# Reshaping a nanobody's interface with a Streptomyces peptidase

The target, a peptidase (or one domain of it) from an unclassified Streptomyces: MTVKRYPVAPGVRLNVRSGPGTRYGIVKVLPEGVSVPVNCQTPGTWVTGTYGTTNIWDNIGNGEYVSDAYVKTGSDGYVTVRCA

The starting binder, a 124-residue nanobody: QVQLVESGGGLVQAGGSLKVSCAASGRTISYDAMAWFRQAPGKEREFVSGIIPLGGTKYADSVKGRFTISRDNTKNTVSLQMDSLKPEDTAVYYCAALRPEAKYIERESSYDYWGQGTQVTVSS

Predicted structure:
Amino acid sequence: MTVKRYPVAPGVRLNVRSGPGTRYGIVKVLPEGVSVPVNCQTPGTWVTGTYGTTNIWDNIGNGEYVSDAYVKTGSDGYVTVRCA
Amino acid sequence: QVQLVESGGGLVQAGGSLKVSCAASGRTISYDAMAWFRQAPGKEREFVSGIIPLGGTKYADSVKGRFTISRDNTKNTVSLQMDSLKPEDTAVYYCAALRPEAKYIERESSYDYWGQGTQVTVSS
């Protein structure tokens, strides 16, 4: 029931995109030091970020996606349900 | 359900070159993330290089500029060309295929399918 929140990597201002990929438009930019809710996760474009190289994208709101490469989930896999 | 078989290991002098290859069977690996890891005696297995489905490659810092990973989809193989070899490159080299649900290509725990390994020995 409760959606878990995870911190964004230190020193990162993270782009939020309208879909799970770097070709989707940026809808906002998160400030440093925030945590995000991870509602569901889905594969998308590959991104090399703070924590490694992954194709996992996190839905953090309606029409809002971030690359999991910058989100400290503490896991080497999916931490919640796939997006429908 | 993929079987991975490495080949091409051997003994080589420092400064020399060697190519190791990984043949996959049981499924086509052309759309998989694939990686090479290595394990020296008494050390943990470490990431060497990876290749992702749409052409991206990644290298450990210790091998950048010396090693080249490549994929041959017609032969269902992944290869690692190793140039300018050093004694510290001596290890068993393992080919691995990424789990579908894995997050990071650089982490050993992301891989469930492993080859038996091929020994590379670099003499000084």
């Amino acid at each position: 029931m409760t959606v878990k929140r995870y911190p964004v990597a230190p020193g990162v201002r993270l782009n939020v995109r309208s879909g799970p990929g770097t070709r989707y438009g940026i809808v906002k930019v998160l400030p440093e030091g925030v945590s995000v809710p991870v509602n569901c996760q889905t594969p998308g474009t590959w991104v090399t970020g703070t924590y490694g190289t992954t194709n996992i994208w996190d839905n953090i709101g309606n029409g809002e996606y971030v690359s999991d490469a910058y989100v400290k989930t503490g896991s080497d896999g999916y931490v919640t349900v796939r997006c429908a | 359900q993929v079987q991975l078989v490495e080949s091409g290991g051997g003994l080589v002098q420092a400064g020399g070159s060697l190519k190791v290859s990984c043949a996959a069977s049981g499924r086509t690996i052309s759309y998989d993330a694939m990686a090479w890891f290595r394990q020296a005696p008494g050390k943990e297995r470490e990431f060497v290089s990876g290749i992702i489905p749409l052409g991206g490659t990644k290298y450990a810092d210790s091998v950048k500029g010396r090693f080249t990973i490549s994929r041959d989809n017609t032969k269902n193989t992944v290869s690692l060309q190793m140039d300018s070899l050093k004694p510290e490159d001596t290890a068993v080299y393992y080919c691995a295929a990424l789990r579908p649900e894995a997050k990071y290509i650089e982490r050993e725990s992301s891989y469930d399918y492993w080859g038996q390994g091929t020994q590379v020995t670099v003499s000084s």

Every structure and outcome here was computed, and none was measured. Residues are numbered sequentially along each chain, not by an antibody scheme.

The site combined strand and loop residues of the target. Its Trp46 lay against binder Ala33 in CDR1, Ile52 and Pro53 in CDR2, and Ile105 in CDR3. CDR3 also ran along the target from Tyr51 to Thr54 and reached two acidic target residues, Asp68 and Asp76. Each step made one or more swaps in the parent, the best design up to that point.

## CDR3 and its neighbors

Step 1 put K103R+I105T+E106R in the binder, which was predicted to bind far more poorly than the parent. Binder Lys103 had formed a salt bridge with target Asp68 and hydrogen bonds with Thr54, Val71, Thr73 and Asp76. Binder Ile105 had covered target Trp46, and binder Glu106 had hydrogen-bonded to target Thr53. The variant had no reliable pose. Arginine keeps lysine's charge but not its shape, and threonine makes a greasy contact polar, though no single swap could be blamed.

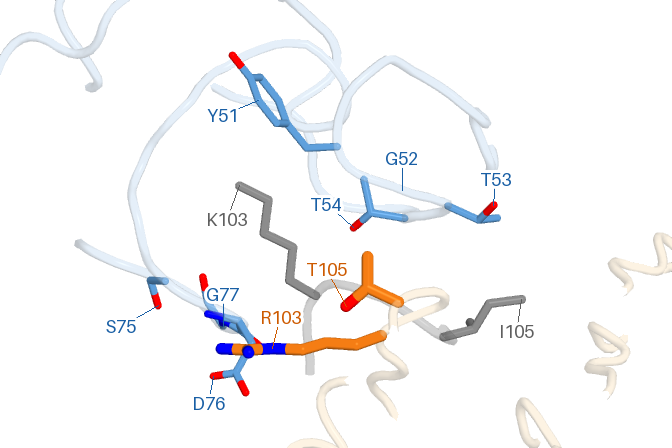
K103R and I105T, laid onto the parent's pose, with old side chains in gray, new ones in orange and target residues, including Thr53, Thr54 and Asp76, in blue. Only one of the repeated predictions is pictured each time, with dashes for its possible hydrogen bonds; the discussion ignores those that don't recur across predictions.

In step 2, the S110Y swap severely compromised predicted affinity for the target. Binder Ser110, in CDR3, had only grazed target Asp76, yet with tyrosine there the complex could not be modeled with confidence. So light a contact did not explain the loss; perhaps the ring crowded the interface or bent the loop.

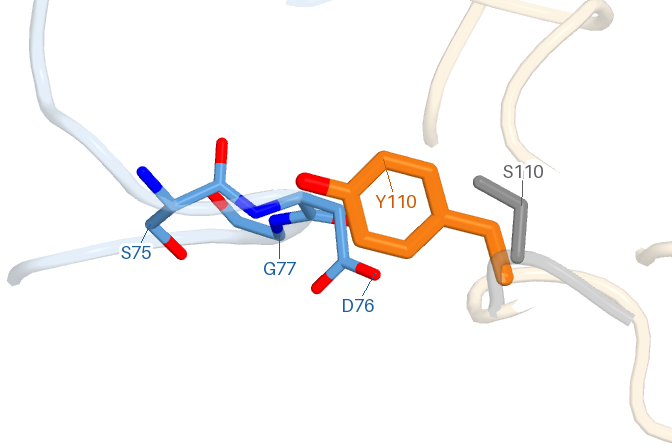
S110Y, laid onto the parent's pose, beside target Ser75, Asp76 and Gly77.

Step 3 tried E101R, which lowered computed affinity. Binder Glu101 had brushed target Asp76, Gly77, Tyr78 and Arg82, whereas the arginine just reached target Asn55. Elsewhere, binder Tyr104 gained contacts with target Ile56 and Asp68, but binder Lys103 lost its salt bridge to Asp68 and binder Pro53 left target Trp46. A positive charge near Arg82 may have pushed CDR3 into a less favorable arrangement.

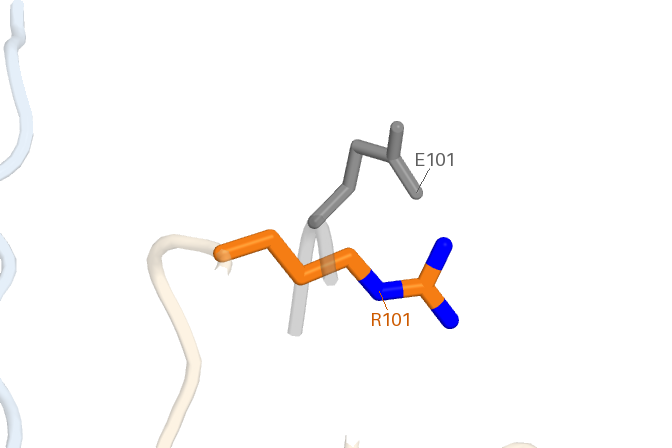
E101R, with the parent laid onto the new pose and no target residue near enough to draw.

Step 4 brought P53L+P100G+E106L, and the predicted consequence for complex formation was a large loss. In the parent, Pro53 had rested on target Trp46, Pro100 had skimmed target Arg82, and Glu106 had hydrogen-bonded to target Thr53. No convincing pose remained. Removing the prolines could have loosened both loops, and a leucine side chain cannot accept hydrogen bonds.

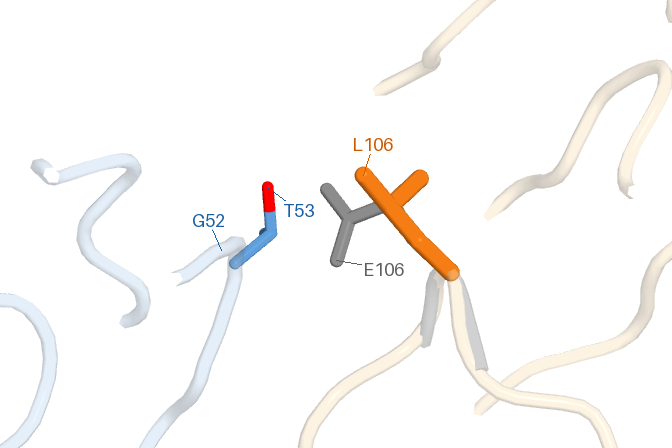
E106L, laid onto the parent's pose, next to target Gly52 and Thr53.

With I52D+Y104L+I105S in step 5, modeled binding came out far weaker than for the parent. Both binder isoleucines had lain against target Trp46, and binder Tyr104 against target Tyr51 and Gly52. The variant's placement was uncertain. Aspartate and serine are poor substitutes for hydrocarbon against an indole ring, which offered a plausible but unisolated cause.

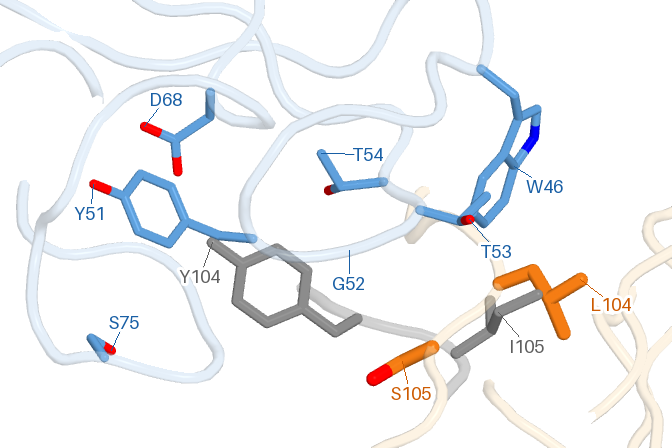
Y104L and I105S, laid onto the parent's pose, near target Trp46, Tyr51, Gly52 and Thr53.

Step 6 placed P100Y+K103H+S109H in CDR3, giving what was expected to be a much poorer binder than the parent. Binder Pro100 had sat at the edge of the site, while Lys103 had paired with target Asp68 and Ser109 had hydrogen-bonded to target Asp76. No dependable pose emerged. Histidine, shorter than lysine and mostly neutral, probably could not reproduce the salt bridge, though the other swaps also added bulk.

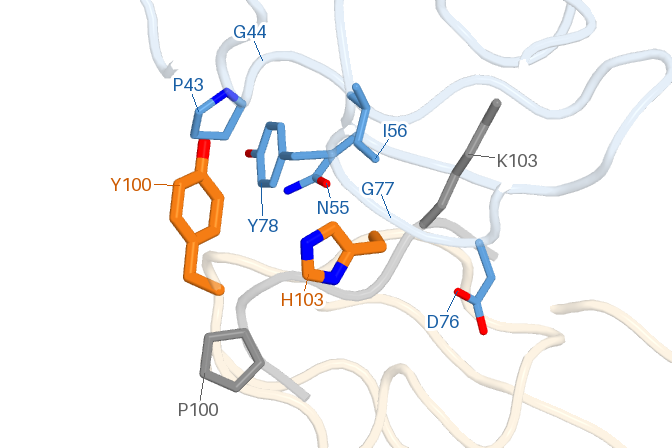
K103H and P100Y with target Asn55, Ile56, Asp76 and Tyr78.

## CDR2 beside the target's Trp46

In step 7, the I52V swap boosted predicted affinity for the target, and this variant became the parent. Binder Val52 leaned on target Trp46 just as isoleucine had, so the contacts alone did not explain the gain. Valine keeps the branched, nonpolar shape with one carbon fewer, and may have fitted more comfortably among the side chains around the indole.

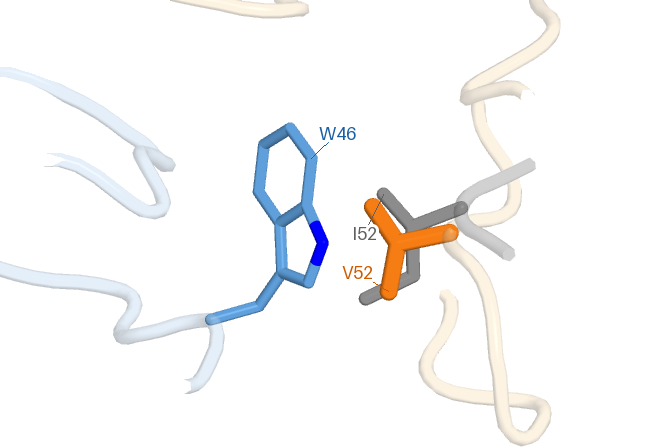
I52V against target Trp46.

Step 8 tried V52L+I105Q, which sharply lowered computed affinity. Binder Val52 and Ile105 had both touched target Trp46, and their replacements left the binder without a credible pose. Leucine branches farther from the backbone than valine, and glutamine brings a polar amide, so either could have upset the cluster.

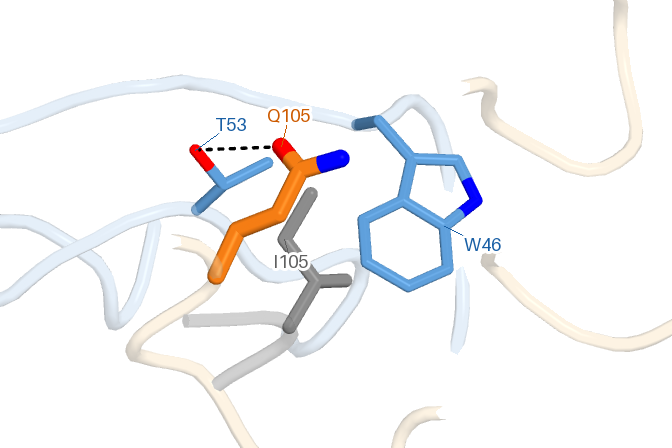
I105Q beside target Trp46 and Thr53.

For V52F+K103Y in step 9, the predicted consequence was a large loss of binding. Binder Val52 had met target Trp46, while binder Lys103 had nestled among target Thr54, Ile56, Asp68, Asp76 and Gly77. The variant could not be placed reliably. The aromatic rings may have been too bulky, and tyrosine offered no positive charge to Asp68.

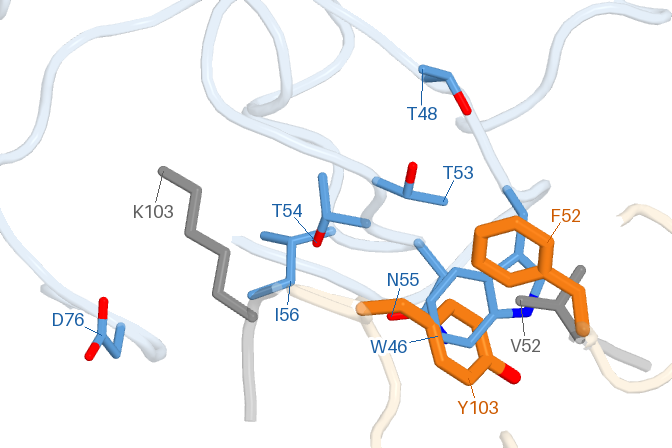
K103Y and V52F, laid onto the parent's pose, near target Trp46, Thr54, Ile56 and Asp76.

With V52D+K103H+Y104W in step 10, modeled binding came out much weaker than for the parent. Here the binder adopted a different pose. Its Asp52 made no lasting contact, its His103 moved to target Arg13, Asn15 and Val29, and its Trp104 made a backbone hydrogen bond with Arg13. These new contacts apparently did not make up for the old ones at target Trp46, Tyr51 and Asp68.

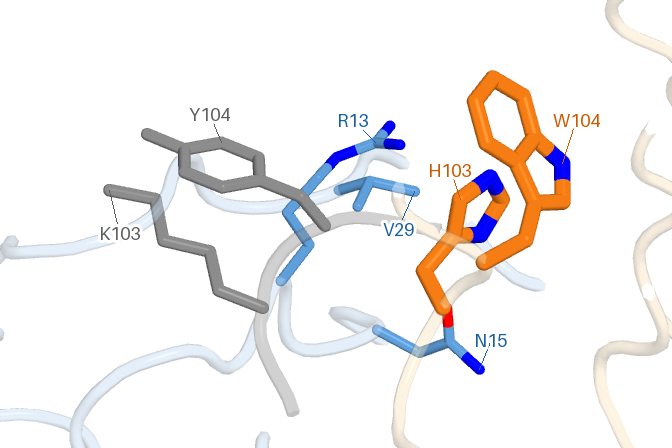
K103H and Y104W, with the parent laid onto the new pose, by target Arg13, Asn15 and Val29.

## Along the target from Tyr51 to Thr54

Step 11 put E101D+Y104F in the binder, which was predicted to bind better than the parent, and both swaps were carried forward. Binder Phe104 kept tyrosine's contacts with target Tyr51 and Gly52 and added Thr53 and Thr54. Binder Glu101 had formed a salt bridge with target Arg82 in the Val52 parent, but the shorter aspartate only brushed that residue. Shedding the hydroxyl may have let the ring settle along the strand, although neither swap was tested alone.

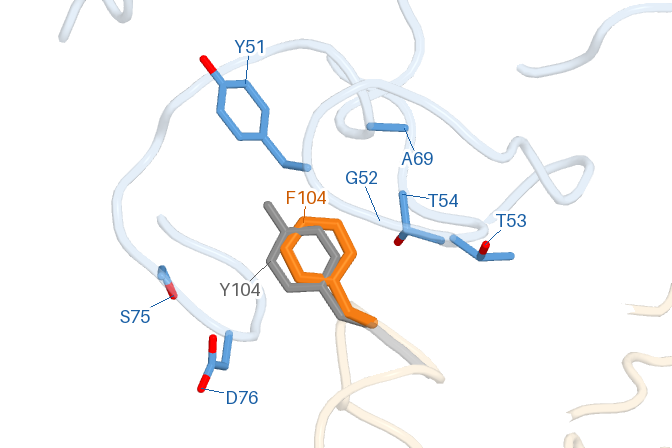
Y104F alongside target Tyr51, Gly52, Thr53 and Thr54.

In step 12, the K58L+E106Y+S109A swaps badly compromised predicted affinity. Binder Lys58, in CDR2, had lain against target Thr48, while binder Glu106 and Ser109 had hydrogen-bonded to target Thr53 and Asp76, respectively. No trustworthy pose was found. Losing the carboxylate and the serine hydroxyl together plausibly weakened the polar contacts holding CDR3 to the target.

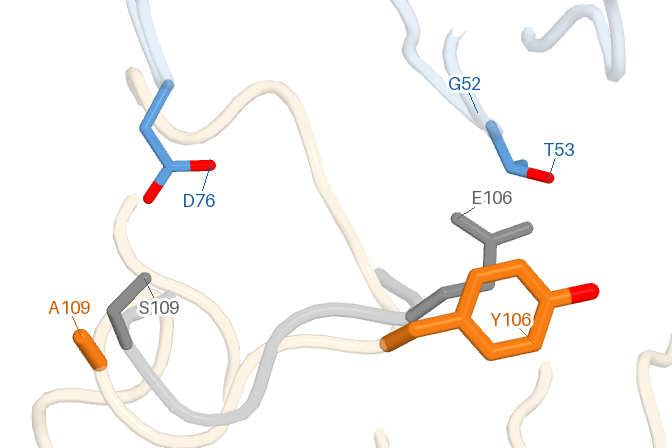
E106Y and S109A with target Gly52, Thr53 and Asp76.

Step 13 tried I105L, which lowered computed affinity. Binder Leu105 kept the main-chain hydrogen bond and packing with target Thr53 but no longer rested on target Trp46. Binder Pro53 also came away from Trp46, and binder Phe104 from target Thr54. Because leucine and isoleucine are isomers, the result suggested that shape mattered here beyond size or greasiness.

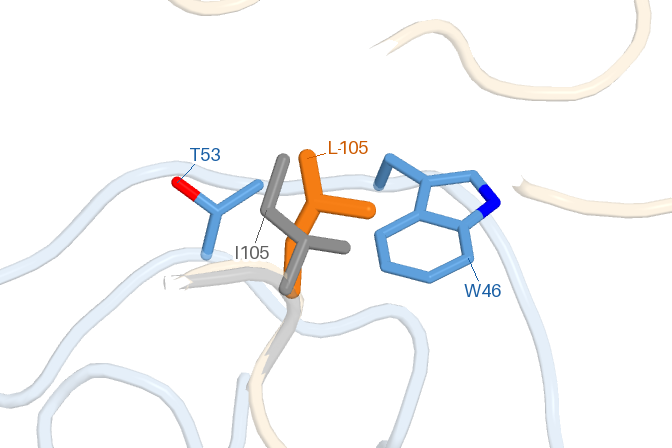
I105L next to target Trp46 and Thr53.

Step 14 brought A102R+F104W+R107T, and the predicted effect on complex formation was a heavy loss. Binder Ala102 had lightly touched target Ile56 and Asp76, Phe104 had lined the target from Tyr51 to Thr54, and Arg107 had made a salt bridge with target Asp76. The variant's pose was unresolved. Larger side chains on both sides of binder Lys103 may have crowded it, and threonine could not supply the salt bridge.

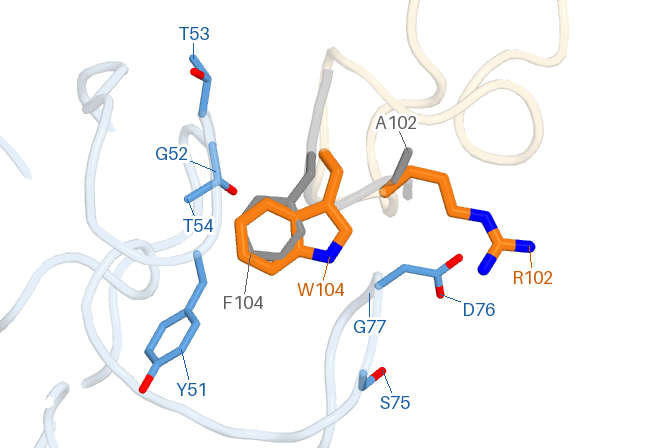
F104W and A102R near target Tyr51, Gly52, Thr54 and Asp76.

With P53G+F104M in step 15, modeled binding came out far weaker than for the parent. The binder gave up a rigid proline against target Trp46 and a flat ring against target Tyr51 to Thr54, and no clear pose remained. Both replacements are more flexible, which could have raised the cost of ordering the interface.

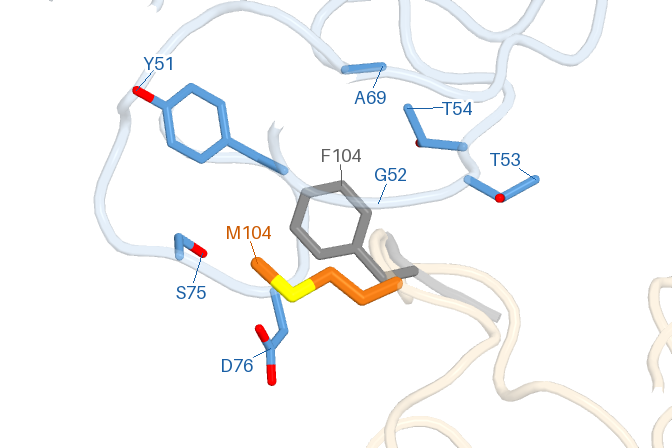
F104M beside target Tyr51, Gly52, Thr53 and Thr54.

## The binder's cluster around Trp46 and its flanks

Step 16 put L98Q in the binder, which was expected to bind much more poorly than the parent. Binder Leu98, near the start of CDR3, had pressed against target Trp46, whereas glutamine scarcely reached it. As a lone swap, this was good evidence that the position needed nonpolar surface against the indole.

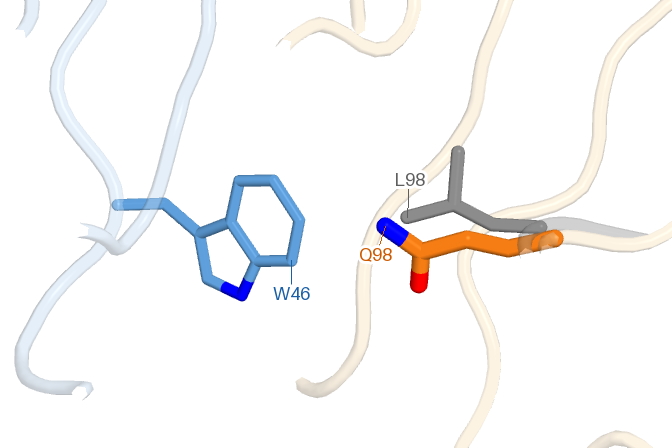
L98Q near target Trp46.

In step 17, the I105V swap compromised predicted affinity. Binder Val105 still touched target Trp46 and Thr53 and kept the main-chain hydrogen bond, so no missing contact explained the drop. It may simply have filled the space less completely. The same trimming had helped at binder position 52, so even positions facing one target residue differed in their preferences.

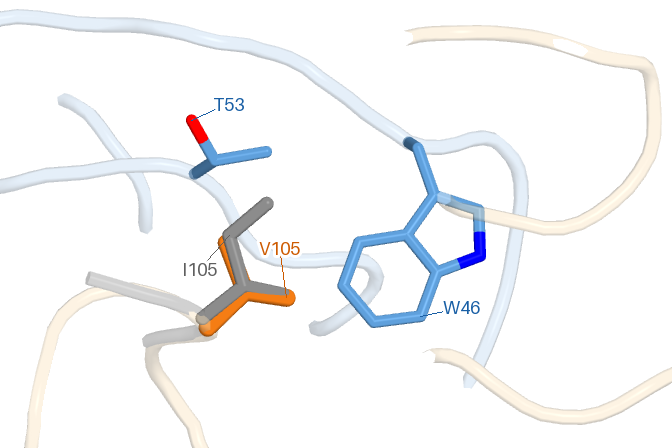
I105V with target Trp46 and Thr53.

Step 18 tried P53W+K103N, which greatly lowered computed affinity. Binder Pro53 had sat on target Trp46 and binder Lys103 had reached target Asp68 and Thr73, but the variant had no well-defined pose. Asparagine lacks lysine's length and charge, while tryptophan is far larger than proline, and either mismatch might have been enough.

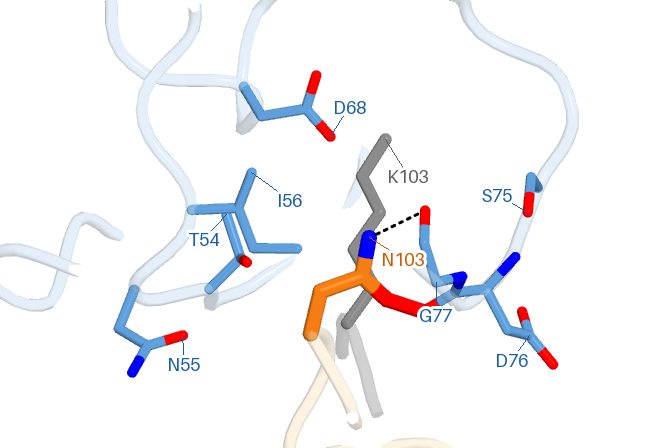
K103N among target Thr54, Ile56, Asp68 and Asp76.

Step 19 brought K58N+L98W+F104L, and the predicted consequence for complex formation was a gain, so all three swaps were kept. Binder Trp98 lay against target Trp46, as leucine had. Binder Asn58 only skimmed target Thr48 and Thr53, and binder Leu104 held target Tyr51 and Gly52 but gave up Thr53 and Thr54. Elsewhere, binder Arg99 gained a hydrogen bond to the backbone of target Asp76, and binder Asp101 gained packing against target Tyr78 and a salt bridge with target Arg82. The broad tryptophan may have covered Trp46 better, or the loop may have resettled, but the credit could not be divided.

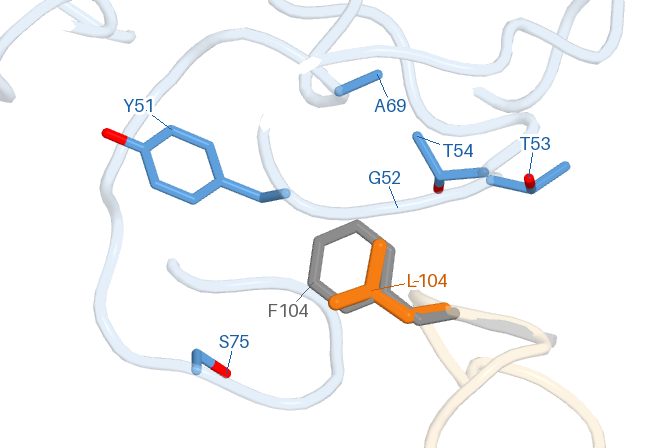
F104L alongside target Tyr51, Gly52, Thr53 and Thr54.

## The whole interface

The best design came from step 19. It carried I52V+K58N+L98W+E101D+Y104L relative to the start, was predicted to bind far better, and had a confidently modeled interface.

Its sequence: QVQLVESGGGLVQAGGSLKVSCAASGRTISYDAMAWFRQAPGKEREFVSGIVPLGGTNYADSVKGRFTISRDNTKNTVSLQMDSLKPEDTAVYYCAAWRPDAKLIERESSYDYWGQGTQVTVSS

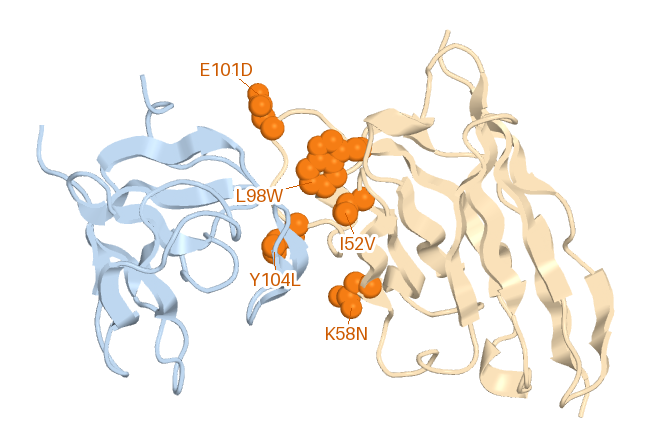
The whole final complex, with the target in pale blue, the binder in pale orange and the side chains that differ from the start as orange spheres.

The predictions favored a closely fitted nonpolar cluster around target Trp46, built from binder Ala33, Val52, Pro53, Trp98 and Ile105. Single swaps gave the firmest lessons: valine over isoleucine at 52, isoleucine over leucine or valine at 105, and leucine over polar glutamine at 98.

Along the target strand, they favored main-chain pairing of binder Ile105 with target Thr53, a hydrogen-bonding glutamate at binder 106, and phenylalanine or leucine at binder 104. Beyond it they favored complementary charges: binder Lys103 with target Asp68, binder Arg107 with target Asp76, and binder Asp101 with target Arg82. Binder Arg99 and Ser109 added hydrogen bonds to Asp76.

The predictions argued against arginine at binder 101, tyrosine at 110 and polar side chains facing target Trp46. Every variant that replaced binder Pro53, Lys103, Glu106 or Ser109 also fared far worse. Those swaps always came with others, so their individual costs remained unknown, but the predictions favored leaving these residues in place.